A phenylalanine on one of the target's helices marked out this binding site, forming a hydrophobic patch beside an exposed strand edge. The target was a PqqD family protein from Eubacteriales, possibly a single domain of it.

Target sequence: MKVKSGLMLREIAGEWVVVPLGARVVELNGIITLTESGAFLWRLLEKGAEENELTAALLKEYDIDEATARSDIGRFLDTIRQNSLCEAEVAKEAGEVK

The starting minibinder, 71 residues long: SSQAEEFRENLQDVLDTAKEEKKKNPEFFVIIPGSEPMRKLLKFFAEAAKDPEDEEEKERALDEAVEKLLN

In silico complex, binder last:
């Protein structure tokens, strides 16, 4: 999964904020604020990362158990998907047929 | 100038709301829904970052616009 372009993560007055630009302004109709751990995960998604990679990164950086990490990552990604904040993923069975 | 003060006030309100929401709901991120003042603020930021084609230039333009408001 990779977050859409035009979603700029900035630290403003001690708060991590994602500022929508271009088409994202209308699509989001709002602004995103992140915890420090949320910003850590967001940066990984800017480059593109799979759920297992995010879970592993969270476990390495923070002292939490695996079940908690997987649950937190699942909710994080679900929220991103539900709000259309990620690029379309390549469909696995979408072979071109004539 | 009074437009700039309106934008700064709106930005400050967003940041205050972010702090409040994080207290109630310690999730990784929270979406703060748009109001008309917030939409105007976001249009201001989008216009500042509109012309640069390069992503780094867009970031600098956004940072400059934010600095002007918080100055």
């Amino acid at each position: 999964m990779k977050v859409k372009s035009g979603l700029m993560l900035r630290e403003i007055a001690g708060e991590w904020v994602v500022v929508p630009l271009g088409a994202r302004v209308v699509e989001l109709n709002g602004i995103i604020t992140l915890t420090e751990s949320g910003a850590f995960l967001w940066r990984l998604l800017e480059k593109g990362a799979e759920e297992n990679e995010l879970t592993a990164a969270l476990l390495k950086e923070y002292d939490i158990d695996e079940a908690t990490a997987r649950s937190d990552i699942g909710r994080f990604l679900d929220t991103i998907r539900q709000n259309s904040l990620c690029e379309a993923e390549v469909a696995k069975e979408a072979g071109e047929v004539k | 100038s009074s437009q700039a003060e309106e934008f700064r006030e709106n930005l400050q309100d967003v940041l205050d709301t972010a702090k409040e929401e994080k207290k109630k709901n310690p999730e990784f991120f929270v979406i703060i829904p748009g109001s008309e003042p917030m939409r105007k603020l976001l249009k201001f930021f989008a216009e500042a970052a509109k012309d640069p084609e390069d992503e780094e230039e867009k970031e600098r333009a956004l940072d400059e616009a934010v600095e002007k408001l918080l100055n």

All structures and outcomes here were computed rather than measured, so every effect on binding is a prediction.

That phenylalanine, target F76, lay against binder F28 and F29. The binder's strand paired with the target's through backbone hydrogen bonds, while its helices covered a neighboring surface that included target M8, R10, I12 and E15. A script chose each change and applied it to the current lead, the best design up to that point.

The first candidate, F to I at position 29, was predicted to associate with the target more readily than the starting design. On the binder's strand, phenylalanine had touched target I32, L34, F76, T79, I80 and L85. Isoleucine gave up I80 and L85 but kept the rest. Its side chain branches close to the backbone, a shape that suits strands, which may have mattered more than reach. This candidate became the current lead.

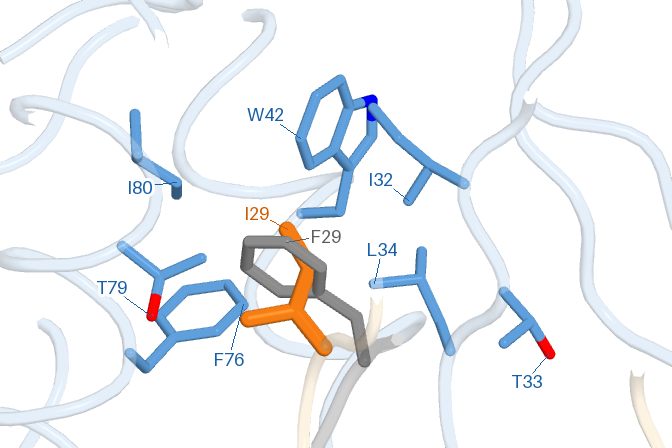
F to I at position 29, with the old side chain gray, the new one orange, and target residues including I32, L34 and F76 blue. In every panel, a dashed line is a polar contact in that particular model; the text goes by what most predictions agree on, which may be fewer bonds.

Basically, E to A at position 59 pushed predicted binding upward. The glutamate, in the third helix, had rested against target M8 and formed a salt bridge with target R10, whereas alanine only grazed them. Lost contacts do not explain a gain, though alanine favors helices and exposed salt bridges often contribute little. The change was kept.

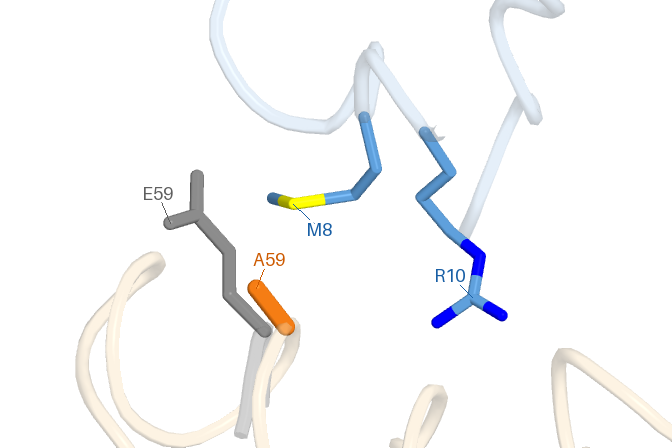
E to A at position 59, beside target M8 and R10.

When L to M at position 11 was introduced into the current lead, modeled binding weakened. Leucine in the first helix had hardly reached target I12, and methionine settled against it. The closer contact may not have repaid the cost of ordering a more flexible side chain. Leucine stayed.

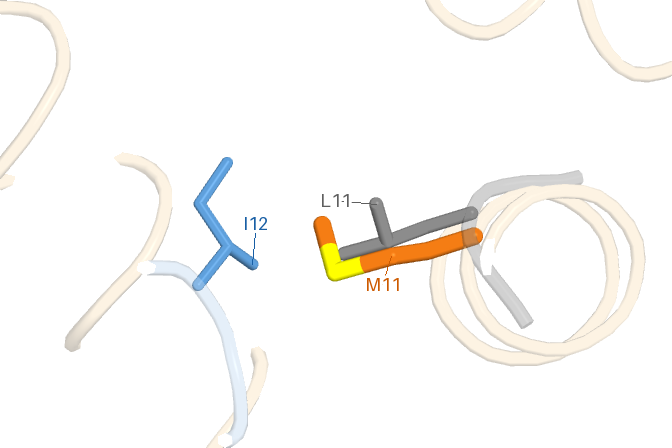
L to M at position 11, beside target I12.

The candidate with K to W at position 58 was expected to associate less readily than the current lead. Both side chains leaned on target L21 from the third helix, so the bulky ring found no new partner. The contacts gave no clear reason for the decline, and the change was dropped.

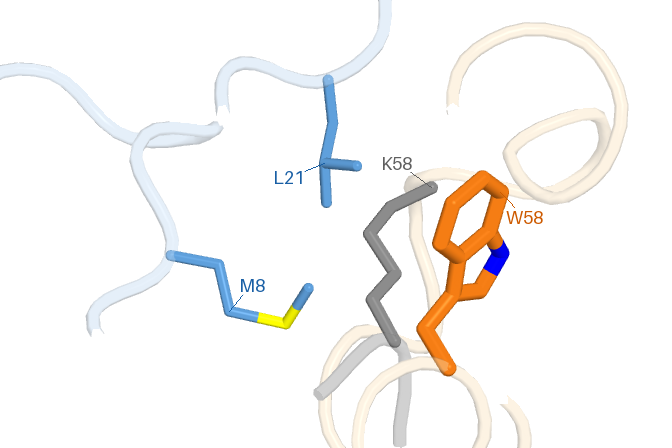
K to W at position 58, with target M8 and L21.

Changing F to P at position 28 moved predicted binding essentially nowhere. From a binder loop, phenylalanine had spread across target S37, G38, L41, L58, D72 and F76. Proline kept only the F76 contact and the backbone hydrogen bond with target T35, suggesting that these were the important part, or that its rigidity offset the losses. The lead kept phenylalanine.

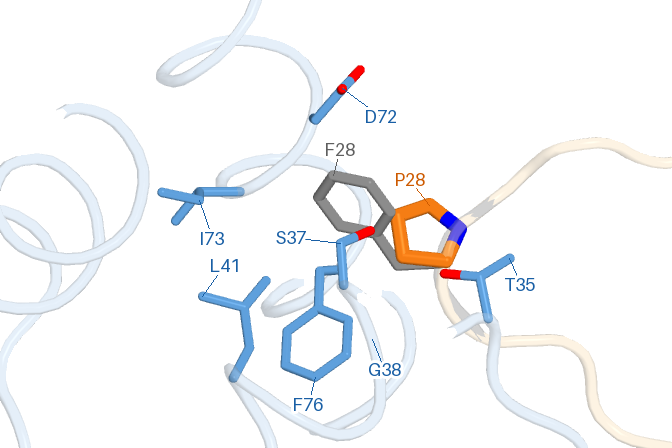
F to P at position 28, among target T35, L41, D72 and F76.

With K to G at position 22 in place, computed binding was weakened. Lysine had extended from the first helix to form a salt bridge with target E15 and a hydrogen bond to the backbone of target L34. Glycine made no lasting contact, and binder K19 also slipped off E15. Both the missing side chain and glycine's tendency to loosen helices could have contributed. The change was discarded.

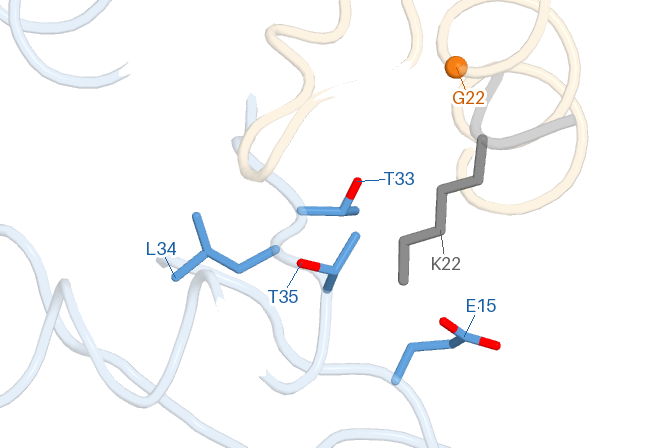
K to G at position 22, near target E15, T33 and L34.

A candidate carrying I to M at position 29 was predicted to associate less readily than the current lead. Methionine retained target I32, L34, F76 and T79 and added I80. Like the original phenylalanine, it reached farther than isoleucine yet fared worse, consistent with a preference for a compact, branched residue on this strand. Isoleucine remained.

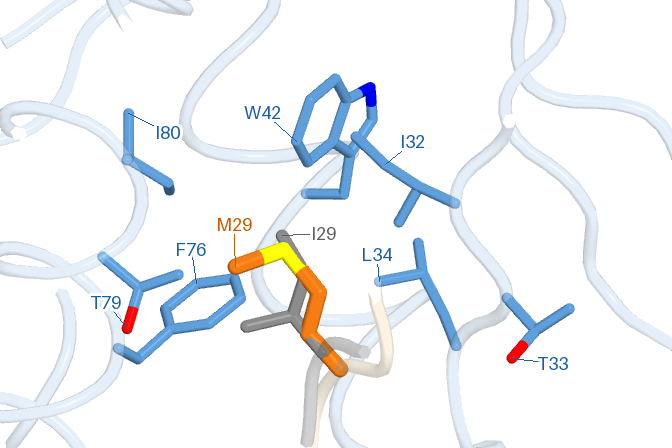
I to M at position 29, among target I32, L34, F76 and I80.

In effect, I to L at position 32 left modeled binding where it was. Leucine preserved the strand's backbone hydrogen bond with target I31 and still touched target T33. It no longer packed against target I31, but binder L42 picked up that contact, perhaps compensating. The change was not adopted.

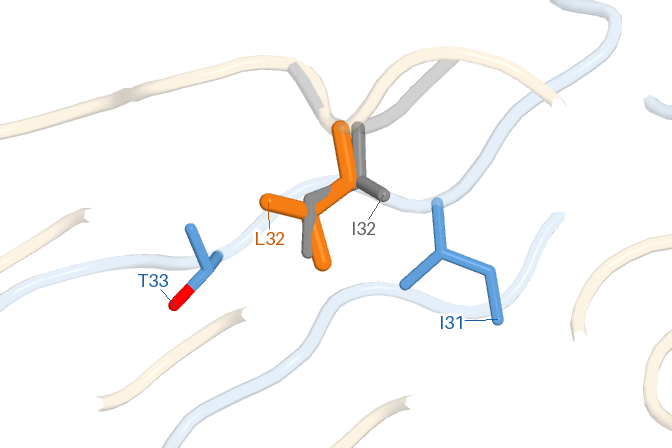
I to L at position 32, beside target I31 and T33.

When F to M at position 28 was introduced, predicted binding was essentially unchanged. Methionine held the backbone bond with target T35 and covered the same surface apart from target L58. An aromatic ring seemed dispensable in this loop, although nothing was gained and the lead stood.

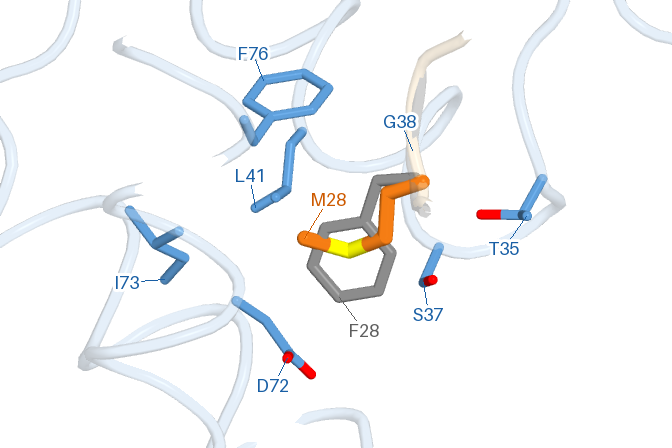
F to M at position 28, among target T35, L41, D72 and F76.

The candidate with V to E at position 30 was expected to associate about as readily as the current lead. Glutamate lost valine's packing against target T33 but maintained the backbone hydrogen bond to it. Strand pairing uses main-chain atoms, which may explain why so different a side chain was tolerated. Valine was retained.

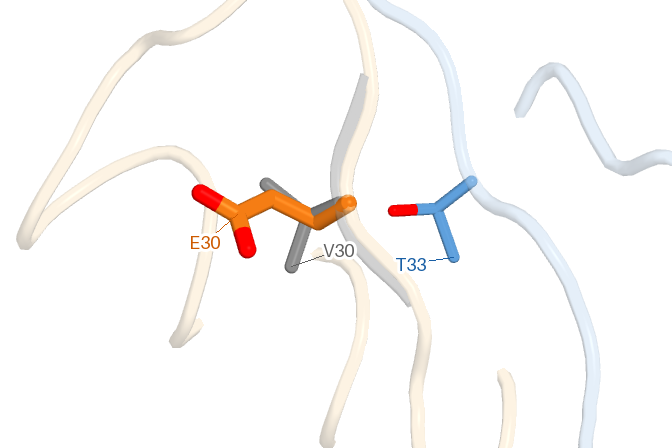
V to E at position 30, beside target T33.

Changing E to T at position 55 drove computed binding downward. Glutamate in the third helix had hydrogen-bonded to the backbone of target G6 and lain against target M8. Threonine did neither and merely brushed target L21, while contacts shifted along all the binder's helices. The shorter side chain probably could not hold this edge of the interface in place, and it was not kept.

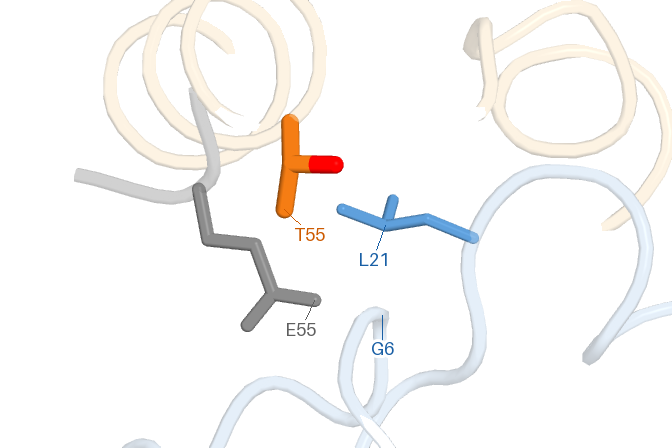
E to T at position 55, with the old binder laid onto the new pose near target G6 and L21.

Once E to N at position 27 was made in the current lead, predicted binding weakened. The loop glutamate had formed a salt bridge with target R75. Asparagine still touched R75, bonded to its backbone and reached target F76, but these neutral contacts apparently could not replace the charge pairing. Glutamate stayed.

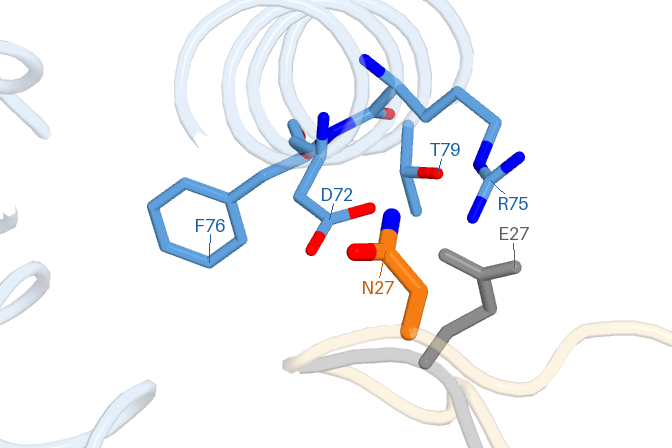
E to N at position 27, near target D72, R75 and F76.

The candidate bearing F to L at position 28 was modeled as associating about as readily as the current lead. Leucine kept the backbone bond with target T35, while its packing narrowed to target D72 and F76. Every residue tried here shared the T35 and F76 contacts, supporting the idea that the wider footprint added little. The lead was unchanged.

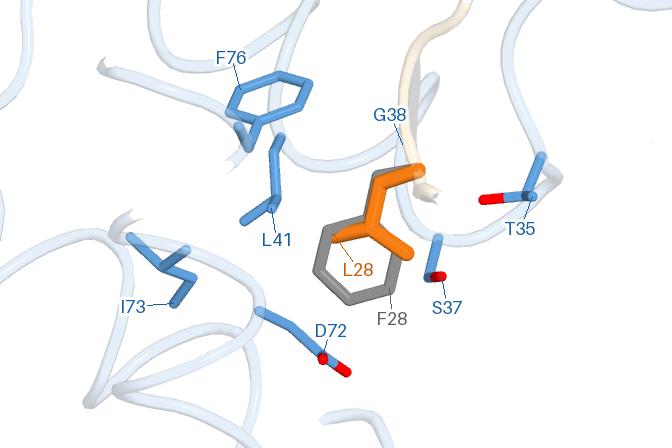
F to L at position 28, among target T35, D72 and F76.

Put simply, K to N at position 19 pushed predicted binding downward. Lysine in the first helix had lain along target E15, which asparagine scarcely reached, and binder K22 lost its bond to the backbone of target L34. A long, positive side chain plausibly suited both the helix and its acidic neighbor better. The change was set aside.

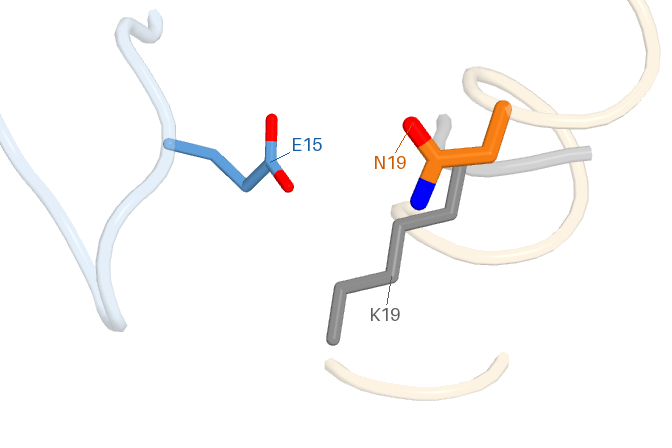
K to N at position 19, beside target E15.

When I to Q at position 32 was introduced, modeled binding declined. Glutamine kept the backbone bond and packing with target I31 but lost target T33. Since leucine had held T33 and been tolerated, this strand position appeared to want a hydrophobic side chain against that threonine. Isoleucine was retained.

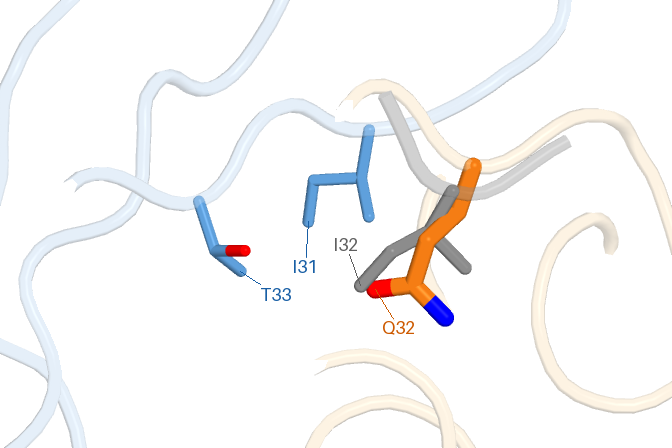
I to Q at position 32, beside target I31 and T33.

The candidate with V to N at position 14 was predicted to associate less readily than the current lead. Both residues met target I31 from the first helix, but with asparagine, binder V30 and I32 stopped packing against target T33. Placing an amide against a hydrocarbon surface probably cost hydrogen bonds to water without replacing them. Valine stayed.

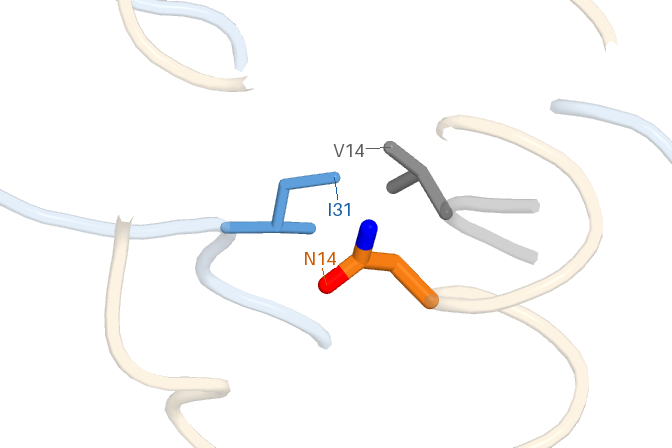
V to N at position 14, beside target I31.

Changing V to A at position 66 moved computed binding upward. In the current lead, this third-helix valine had no consistent target contact. Alanine sat against target I12, while binder A59 gained contact with target R10 and binder L62 with target L21. A smaller, helix-friendly residue may have let the whole helix settle more snugly. The change was carried forward.

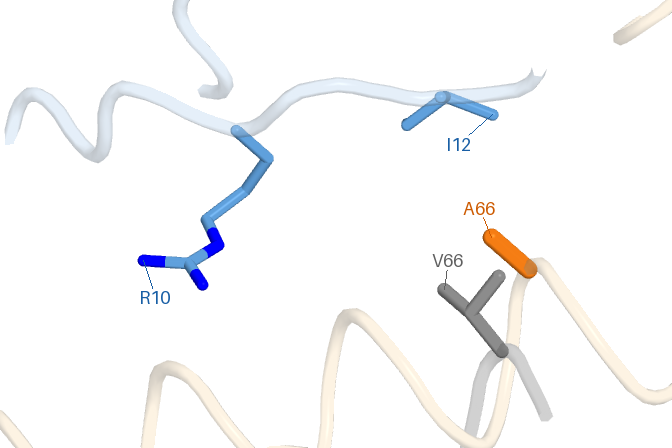
V to A at position 66, near target R10 and I12.

When K to R at position 22 was introduced into the current lead, predicted binding improved. Arginine lay against target L34, giving up lysine's hydrogen bond to that residue's backbone and its salt bridge with target E15. The contacts alone did not explain the gain. Alongside the glycine result, it suggested that a long side chain reaching L34 mattered more than those particular bonds. Arginine was kept.

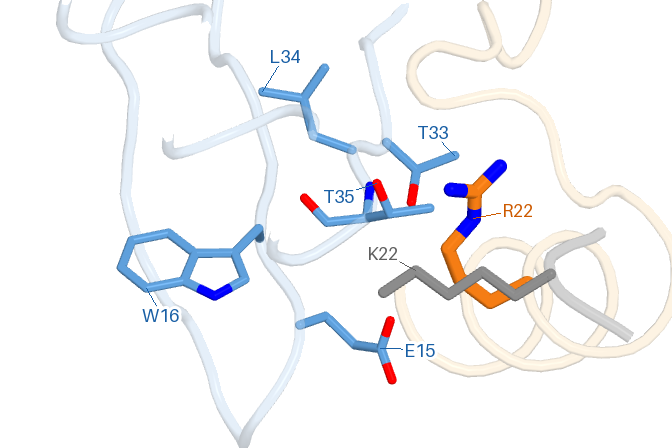
K to R at position 22, near target E15, W16 and L34.

That candidate was the best overall, with a confidently modeled interface and far better predicted binding than the start. It combined F to I at position 29, E to A at position 59, V to A at position 66 and K to R at position 22.

Final sequence: SSQAEEFRENLQDVLDTAKEERKKNPEFIVIIPGSEPMRKLLKFFAEAAKDPEDEEEKARALDEAAEKLLN

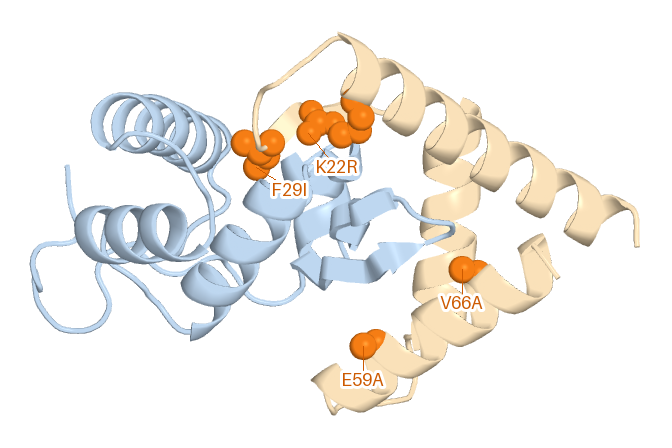
The whole final complex, with the target pale blue, the binder pale orange, and side chains that differ from the start as orange spheres.

For this target, the predictions favored a binder whose backbone at positions 28, 30 and 32 paired with target T35, T33 and I31. Along that stretch, they preferred compact isoleucine at position 29 against the F76 patch and a hydrophobic residue at 32, while positions 28 and 30 tolerated the substitutions tried. Around it, they favored a nonpolar residue at binder position 14 against target I31, an acidic one at 27 facing target R75, lysine at 19 beside target E15, and arginine at 22 on target L34. In the third helix, they favored alanines at 59 and 66 near target R10 and I12, with glutamate retained at 55.

The choices to avoid, by the same predictions, were polar amides at binder positions 14 and 32, shorter neutral replacements at 19, 22, 27 and 55, methionine at 11 or 29, and large rings at 29 or 58. Touching more of the target was no guarantee of better predicted binding.